# Side-chain swaps in a minibinder against a YceI-like protein

The target was a lipid/polyisoprenoid-binding YceI-like domain-containing protein from the Terrabacteria group, possibly a single domain of it. Its site consisted largely of β-strands, with helices and loops also contributing.

Target sequence: MAKSVWVVDNSHSLVEFAVRHMMIATVKGRFTQVEGRIEVDPADITGAYFEGSVPVASINTADSARDDHLRSADFFDAQNYPTLTFKSTKVERAGDGYKLTGDLTIRGVTKPVTFDLEFAGVGKDPWGNEKIGFSATGKINRKDFGLTWNAVLETGGVLVGEEVKIELHLEAARQA

The 63-residue starting minibinder: PPFFDFSQFSKEQLEEMLEELEKEFREAIENDDFDGAGGYLAYFILYSLVKYDLMQELKKFDQ

Each mutant was made from, and compared with, the best design so far, called the template. All structures, and all verdicts on whether a swap strengthened, weakened or maintained binding, were computed rather than measured.

## 1. p.Leu41Gln

With p.Leu41Gln, the mutant ranked far worse than the starting design. Leu41, in the binder's second helix, had rested against target Ile106 and Ile166. The mutant could not be placed reliably, so its contacts were unknown, but burying a polar amide among these hydrocarbon side chains was probably costly.

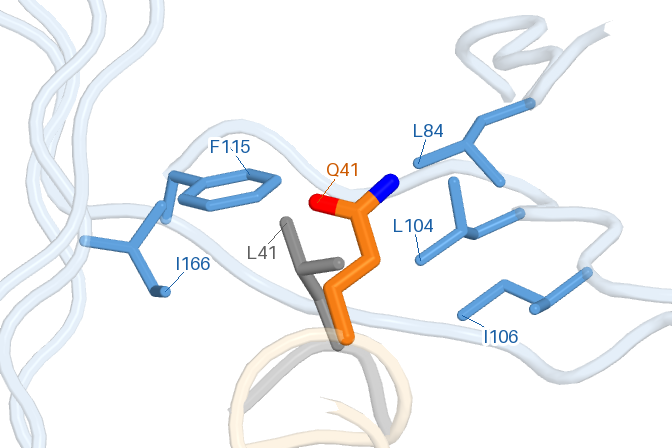
The p.Leu41Gln mutant laid onto the template's pose, with the old side chain gray, the new one orange, and target residues including Ile106 and Ile166 blue. Throughout, dashed lines are the polar contacts of just the one model drawn; the discussion ignores those that don't recur across predictions.

## 2. p.Ala37Glu

The swap p.Ala37Glu ranked better and gave the new template. Like alanine, glutamate in this binder loop touched target Gly138 and shared a backbone hydrogen bond with Lys139. It also reached target Lys99 to form a salt bridge, which apparently outweighed the like charge of nearby target Asp116.

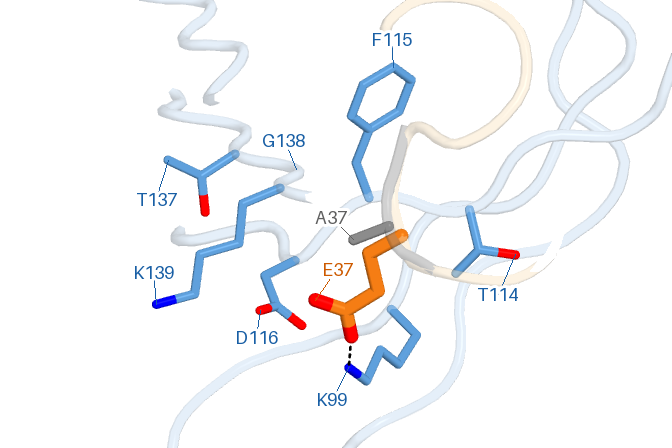
The p.Ala37Glu swap beside target Lys99, Asp116, Gly138 and Lys139.

## 3. p.Phe6Arg + p.Asp32Asn + p.Val50Ile

This mutant scored about level with the template, which was kept. Binder Arg6 only grazed target Val158, where phenylalanine had fitted closely, and binder Asn32 gave up the salt bridge to target Lys111. Binder Ile50 met target Trp149 as valine had. Either the losses mattered little or the swaps offset one another.

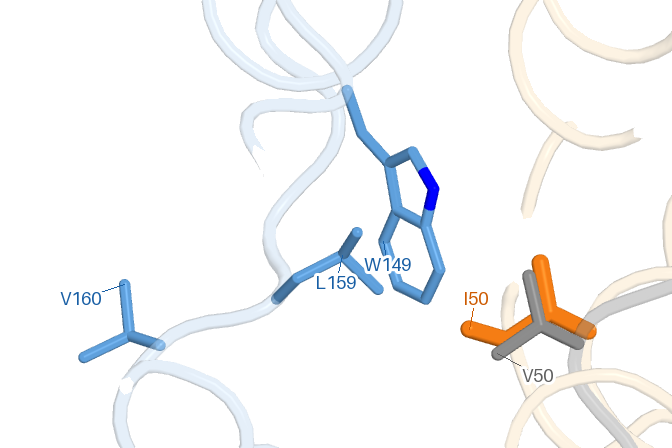
The p.Val50Ile swap with target Trp149, Leu159 and Val160.

## 4. p.Gln56Lys

The predicted effect of p.Gln56Lys was neutral, and it was not adopted. Gln56, in the binder's second helix, had only brushed target His69, and lysine found no lasting partner. The position seemed too peripheral for the added charge to count.

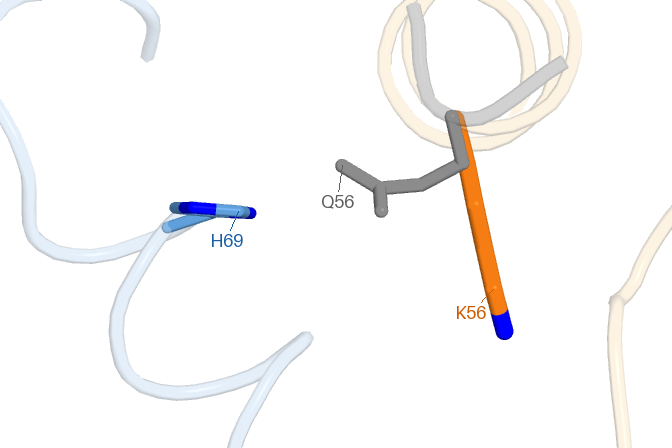
The p.Gln56Lys swap near target His69.

## 5. p.Phe3Val + p.Glu37Tyr + p.Val50Ser

Together these swaps made a poorer predicted binder. In the binder's N-terminal loop, Val3 still met target Val19 and Val27 but fell short of Thr61 and Arg66. Binder Tyr37 lost the salt bridge to target Lys99 and the backbone bond to Lys139, while the small, polar Ser50 let go of target Trp149. Any of these losses could have contributed.

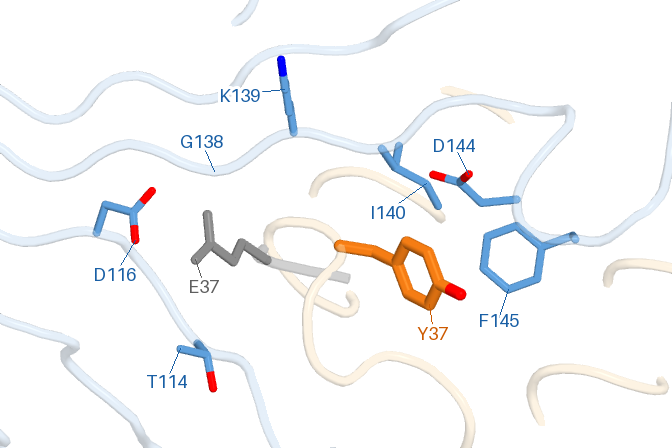
The p.Glu37Tyr swap with target Asp116, Lys139 and Ile140.

## 6. p.Phe3Val + p.Glu37Arg + p.Lys51Leu

This combination scored far below the template. No dependable complex emerged, leaving only the old contacts as clues. Binder Arg37 reversed the charge that had paired with target Lys99, and Val3 lacked the ring that had spanned target Val19, Val27, Thr61 and Arg66. Leucine also could not reproduce the side-chain hydrogen bond from binder Lys51 to the backbone of target Asp74.

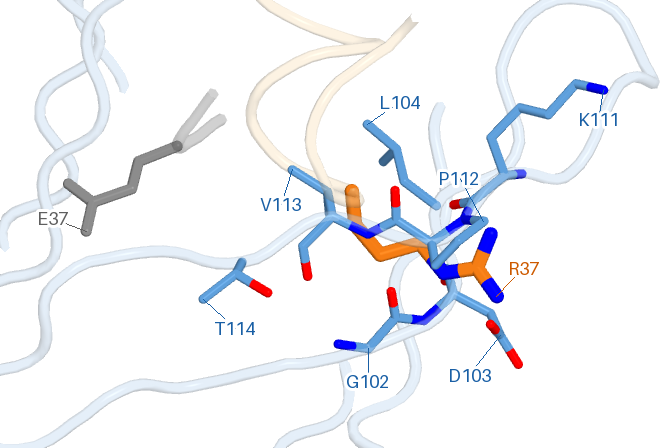
The p.Glu37Arg swap, laid onto the template's pose, near target Leu104, Lys111 and Thr114.

## 7. p.Phe6Leu + p.Met17Phe + p.Lys51His

The predicted effect was strongly negative. Binder Leu6 scarcely reached target Val158, and Phe17, in the binder's first helix, met target Trp149 and Leu153 instead of Val152. Binder His51 stayed against target Phe75 but lost the hydrogen bond to Asp74, and neighbouring binder Tyr52 parted from Phe75. Histidine's shorter reach was one plausible cause, though it was not isolated.

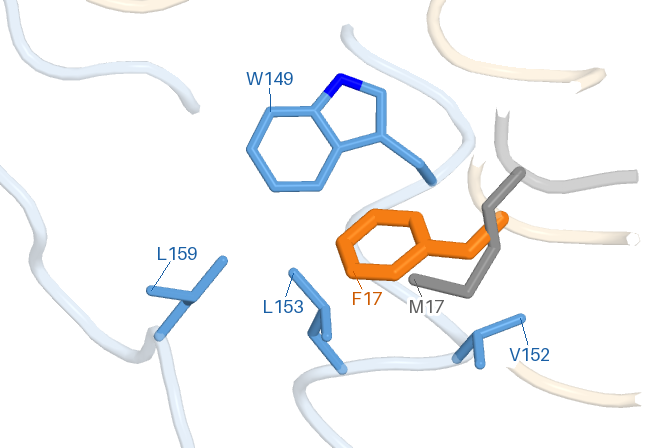
The p.Met17Phe swap among target Trp149, Val152, Leu153 and Leu159.

## 8. p.Phe3Lys + p.Leu41Lys + p.Leu46Met

The mutant ranked far worse than the template. Its binding mode could not be modelled with confidence. Binder Leu41 had lain against target Leu104 and Ile166, so lysine, like glutamine earlier, probably suited these nonpolar surroundings poorly. Losing the binder's Phe3 ring, or the fit of its Leu46 against target Phe145 and Val164, may have added to the cost.

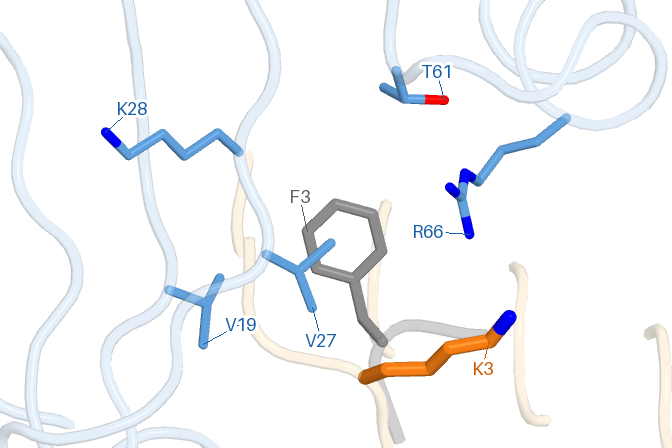
The p.Phe3Lys swap, laid onto the template's pose, with target Val19, Val27, Thr61 and Arg66.

## 9. p.Ala42Val + p.Val50Thr

This pair scored above the template and replaced it. In the binder's second helix, Val42 kept alanine's contacts with target Ile140 and Ile166 and traded Val164 for Gly138 and Lys139. Binder Thr50, similar in shape to valine, remained against target Trp149. The added bulk at position 42 may have filled space along the target strand, although neither swap was tested alone.

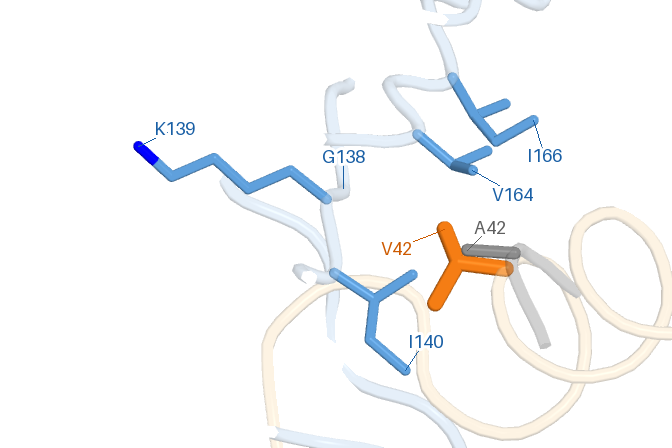
The p.Ala42Val swap against target Gly138, Lys139, Ile140 and Ile166.

## 10. p.Phe4Glu + p.Gly36Asn

These two loop swaps ranked worse. Binder Glu4 exchanged phenylalanine's contact with target Val19 for a salt bridge to Arg142 and hydrogen bonds to the backbone of Val160 and Gly161. Binder Asn36 added a hydrogen bond to the backbone of target Lys139. However, binder Phe3 lost target Phe17, Lys28 and Thr61. The new bonds perhaps failed to repay that disturbance and the cost of stripping water from polar groups.

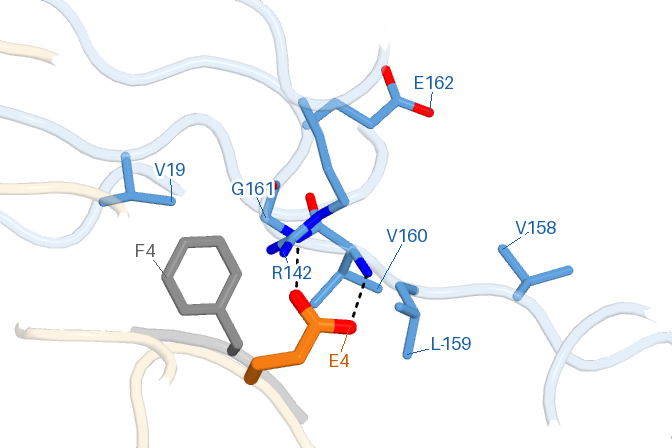
The p.Phe4Glu swap with target Val19, Arg142, Val160 and Gly161.

## 11. p.Ile29Val + p.Asp32Asn + p.Ser48Val

This mutant was a better predicted binder and became the template. Ser48, in the binder's second helix, had touched only target Phe75, whereas valine also engaged Leu70 and Phe76. Binder Val29 retained a backbone hydrogen bond to target Lys111, while Asn32 again gave up the salt bridge there. A nonpolar side chain in a nonpolar patch made Val48 the likeliest contributor, though the swaps were not separated.

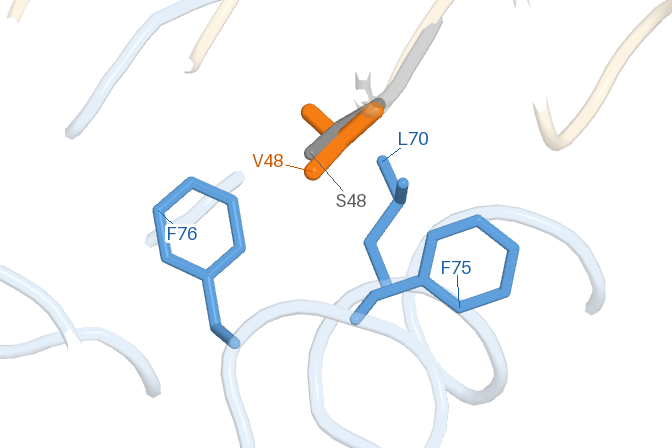
The p.Ser48Val swap beside target Leu70, Phe75 and Phe76.

## 12. p.Glu37Asp + p.Val42Ala + p.Tyr43Phe

The predicted effect of these swaps was negative. Binder Asp37 preserved the salt bridge to target Lys99 but lay close to the like-charged Asp116. Binder Ala42 kept only target Ile140, losing Gly138, Lys139 and Ile166, and binder Phe43 held target Phe145 but lost Ile140. Each swap was conservative, yet together they appeared to loosen the fit against the strands.

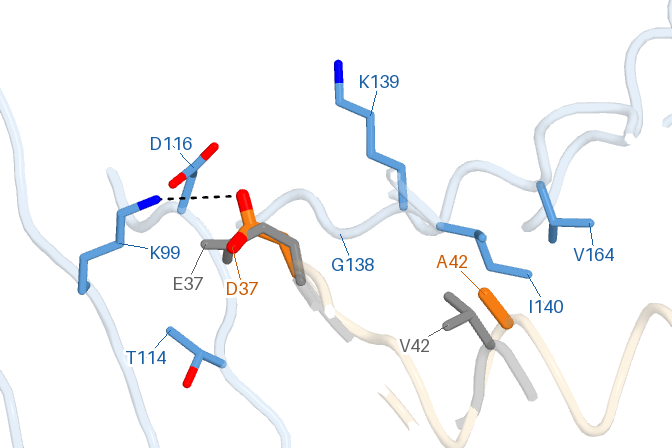
The p.Glu37Asp and p.Val42Ala swaps with target Lys99, Asp116, Gly138, Lys139 and Ile140.

## 13. p.Phe3Asn

On its own, p.Phe3Asn scored far below the template. The binder's ring had nestled among target Phe17, Val19, Val27, Lys28, Thr61 and Arg66. The small, polar asparagine held none of them steadily, the binder shifted, and its Pro1 and Phe4 lost contacts too. This suggested that Phe3 anchored the N-terminal loop.

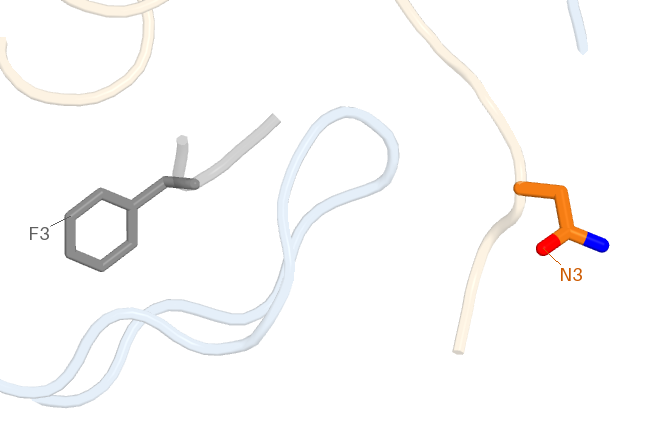
The p.Phe3Asn swap, with the old binder laid onto the new pose and no target residue near enough to draw.

## 14. p.Phe3Val + p.Phe25Ile + p.Glu37Trp

The result was a much poorer predicted binder. Binder Val3 again reached only target Val19 and Val27, and Ile25, in the binder's first helix, lost the aromatic contact with target Phe145. Binder Trp37 leaned on target Lys99 and Asp116 but lacked both the salt bridge and the backbone bond to Lys139. The binder also moved, possibly because several footholds were disturbed at once.

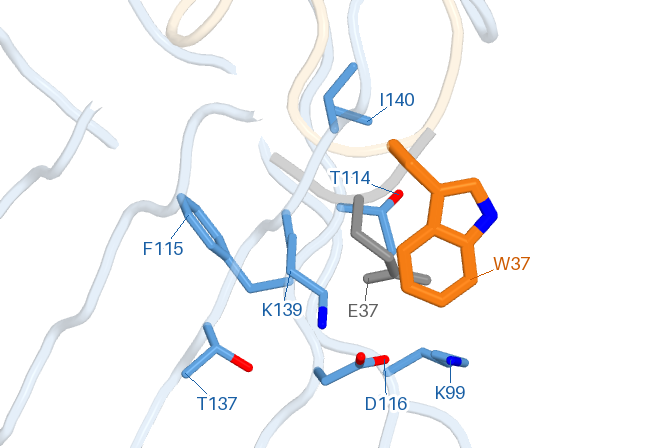
The p.Glu37Trp swap near target Lys99, Asp116 and Lys139.

## 15. p.Asn32Tyr

The p.Asn32Tyr mutant ranked worse. Asparagine in this binder loop had only skimmed target Lys111, while tyrosine made a backbone hydrogen bond to it. Farther away, binder Pro1 lost target Val27, and binder Phe9 lost target Ala151 and Val152, though other contacts formed. The local contacts did not explain the decline.

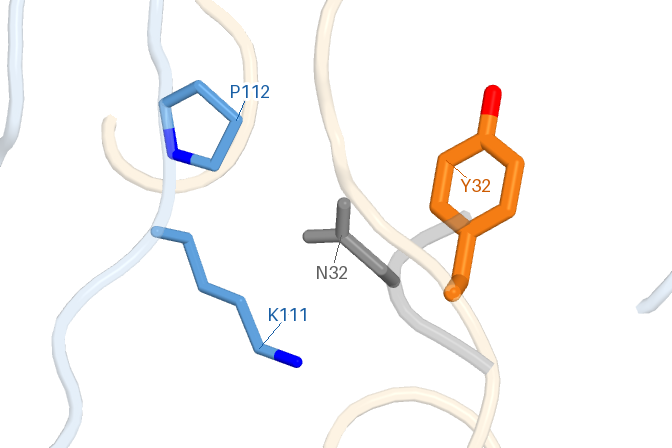
The p.Asn32Tyr swap beside target Lys111 and Pro112.

## 16. p.Pro1Asp + p.Phe6Met

This pair had a large negative predicted effect. Binder Pro1 had touched target Val27 and made a backbone hydrogen bond to Arg66, while binder Phe6 had sat against target Trp149 and Leu159. Neither replacement kept a stable contact. The binder changed position and its Phe3 left target Phe17, Val19 and Val27, suggesting that the loop's nonpolar residues supported one another.

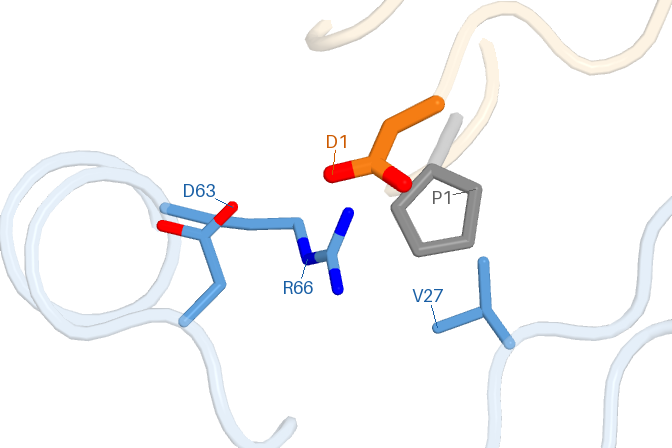
The p.Pro1Asp swap with target Val27, Asp63 and Arg66.

## 17. p.Phe9Leu + p.Lys59Arg

These swaps ranked far worse than the template. The prediction settled on no trustworthy arrangement. Binder Phe9 had covered target Ala151, Val152 and Leu159, whereas binder Lys59 had hardly met target His69. Loss of the ring was therefore the more plausible cause, though arginine could not be excluded.

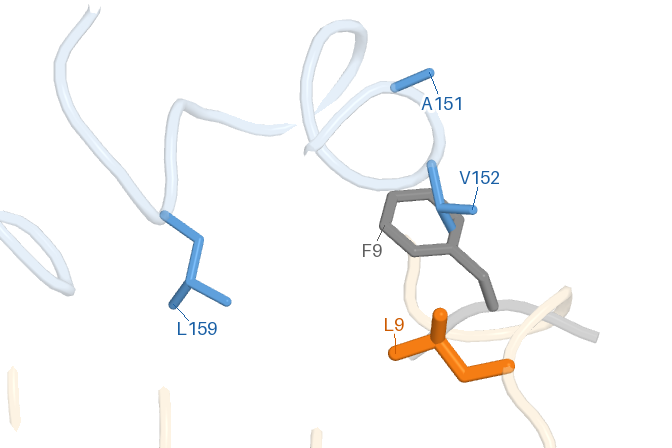
The p.Phe9Leu swap near target Ala151, Val152 and Leu159.

## The final design

Mutant 11 was the best overall and ranked far better than the start, with a confidently predicted interface. It carried p.Ile29Val + p.Asp32Asn + p.Ala37Glu + p.Ala42Val + p.Ser48Val + p.Val50Thr.

Final sequence: PPFFDFSQFSKEQLEEMLEELEKEFREAVENNDFDGEGGYLVYFILYVLTKYDLMQELKKFDQ

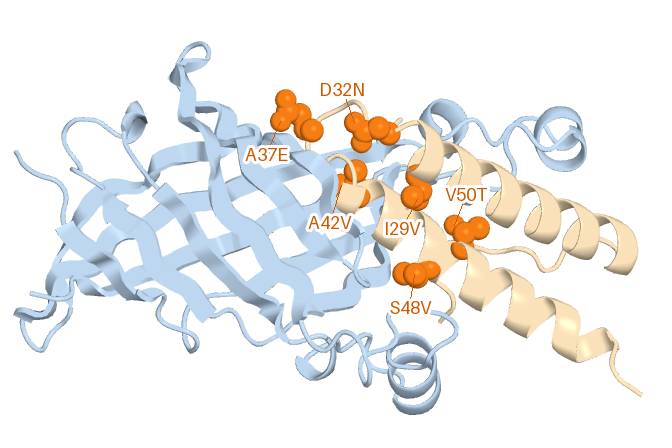
The final complex, with the target pale blue, the binder pale orange, and side chains that differ from the start as orange spheres.

## What the target wanted from a binder

The predictions favored a largely nonpolar face on the binder's second helix. Its Tyr40, Leu41, Val42, Ile45 and Leu46 lay against the target's strands, and its Val48 met target Leu70, Phe75 and Phe76. Valine in place of smaller residues at binder positions 42 and 48 accompanied gains, always alongside other swaps.

They also favored aromatic rings in the binder's N-terminal loop, most clearly Phe3, with support for Phe4, Phe6 and Phe9, as well as for Pro1, coming only from combined swaps. At binder position 37 they preferred glutamate, which paired with target Lys99 and gave the only gain traced to a single swap. Binder Lys51, bonded to the backbone of target Asp74, appeared worth keeping, while positions 50 and 56 allowed some variation.

The changes to avoid, by these predictions, were polar or charged residues at binder positions 3 and 41, loss of the N-terminal rings, tyrosine at 32, and probably aromatic or positive residues at 37. New polar bonds were not favored where they came at the expense of established nonpolar contacts.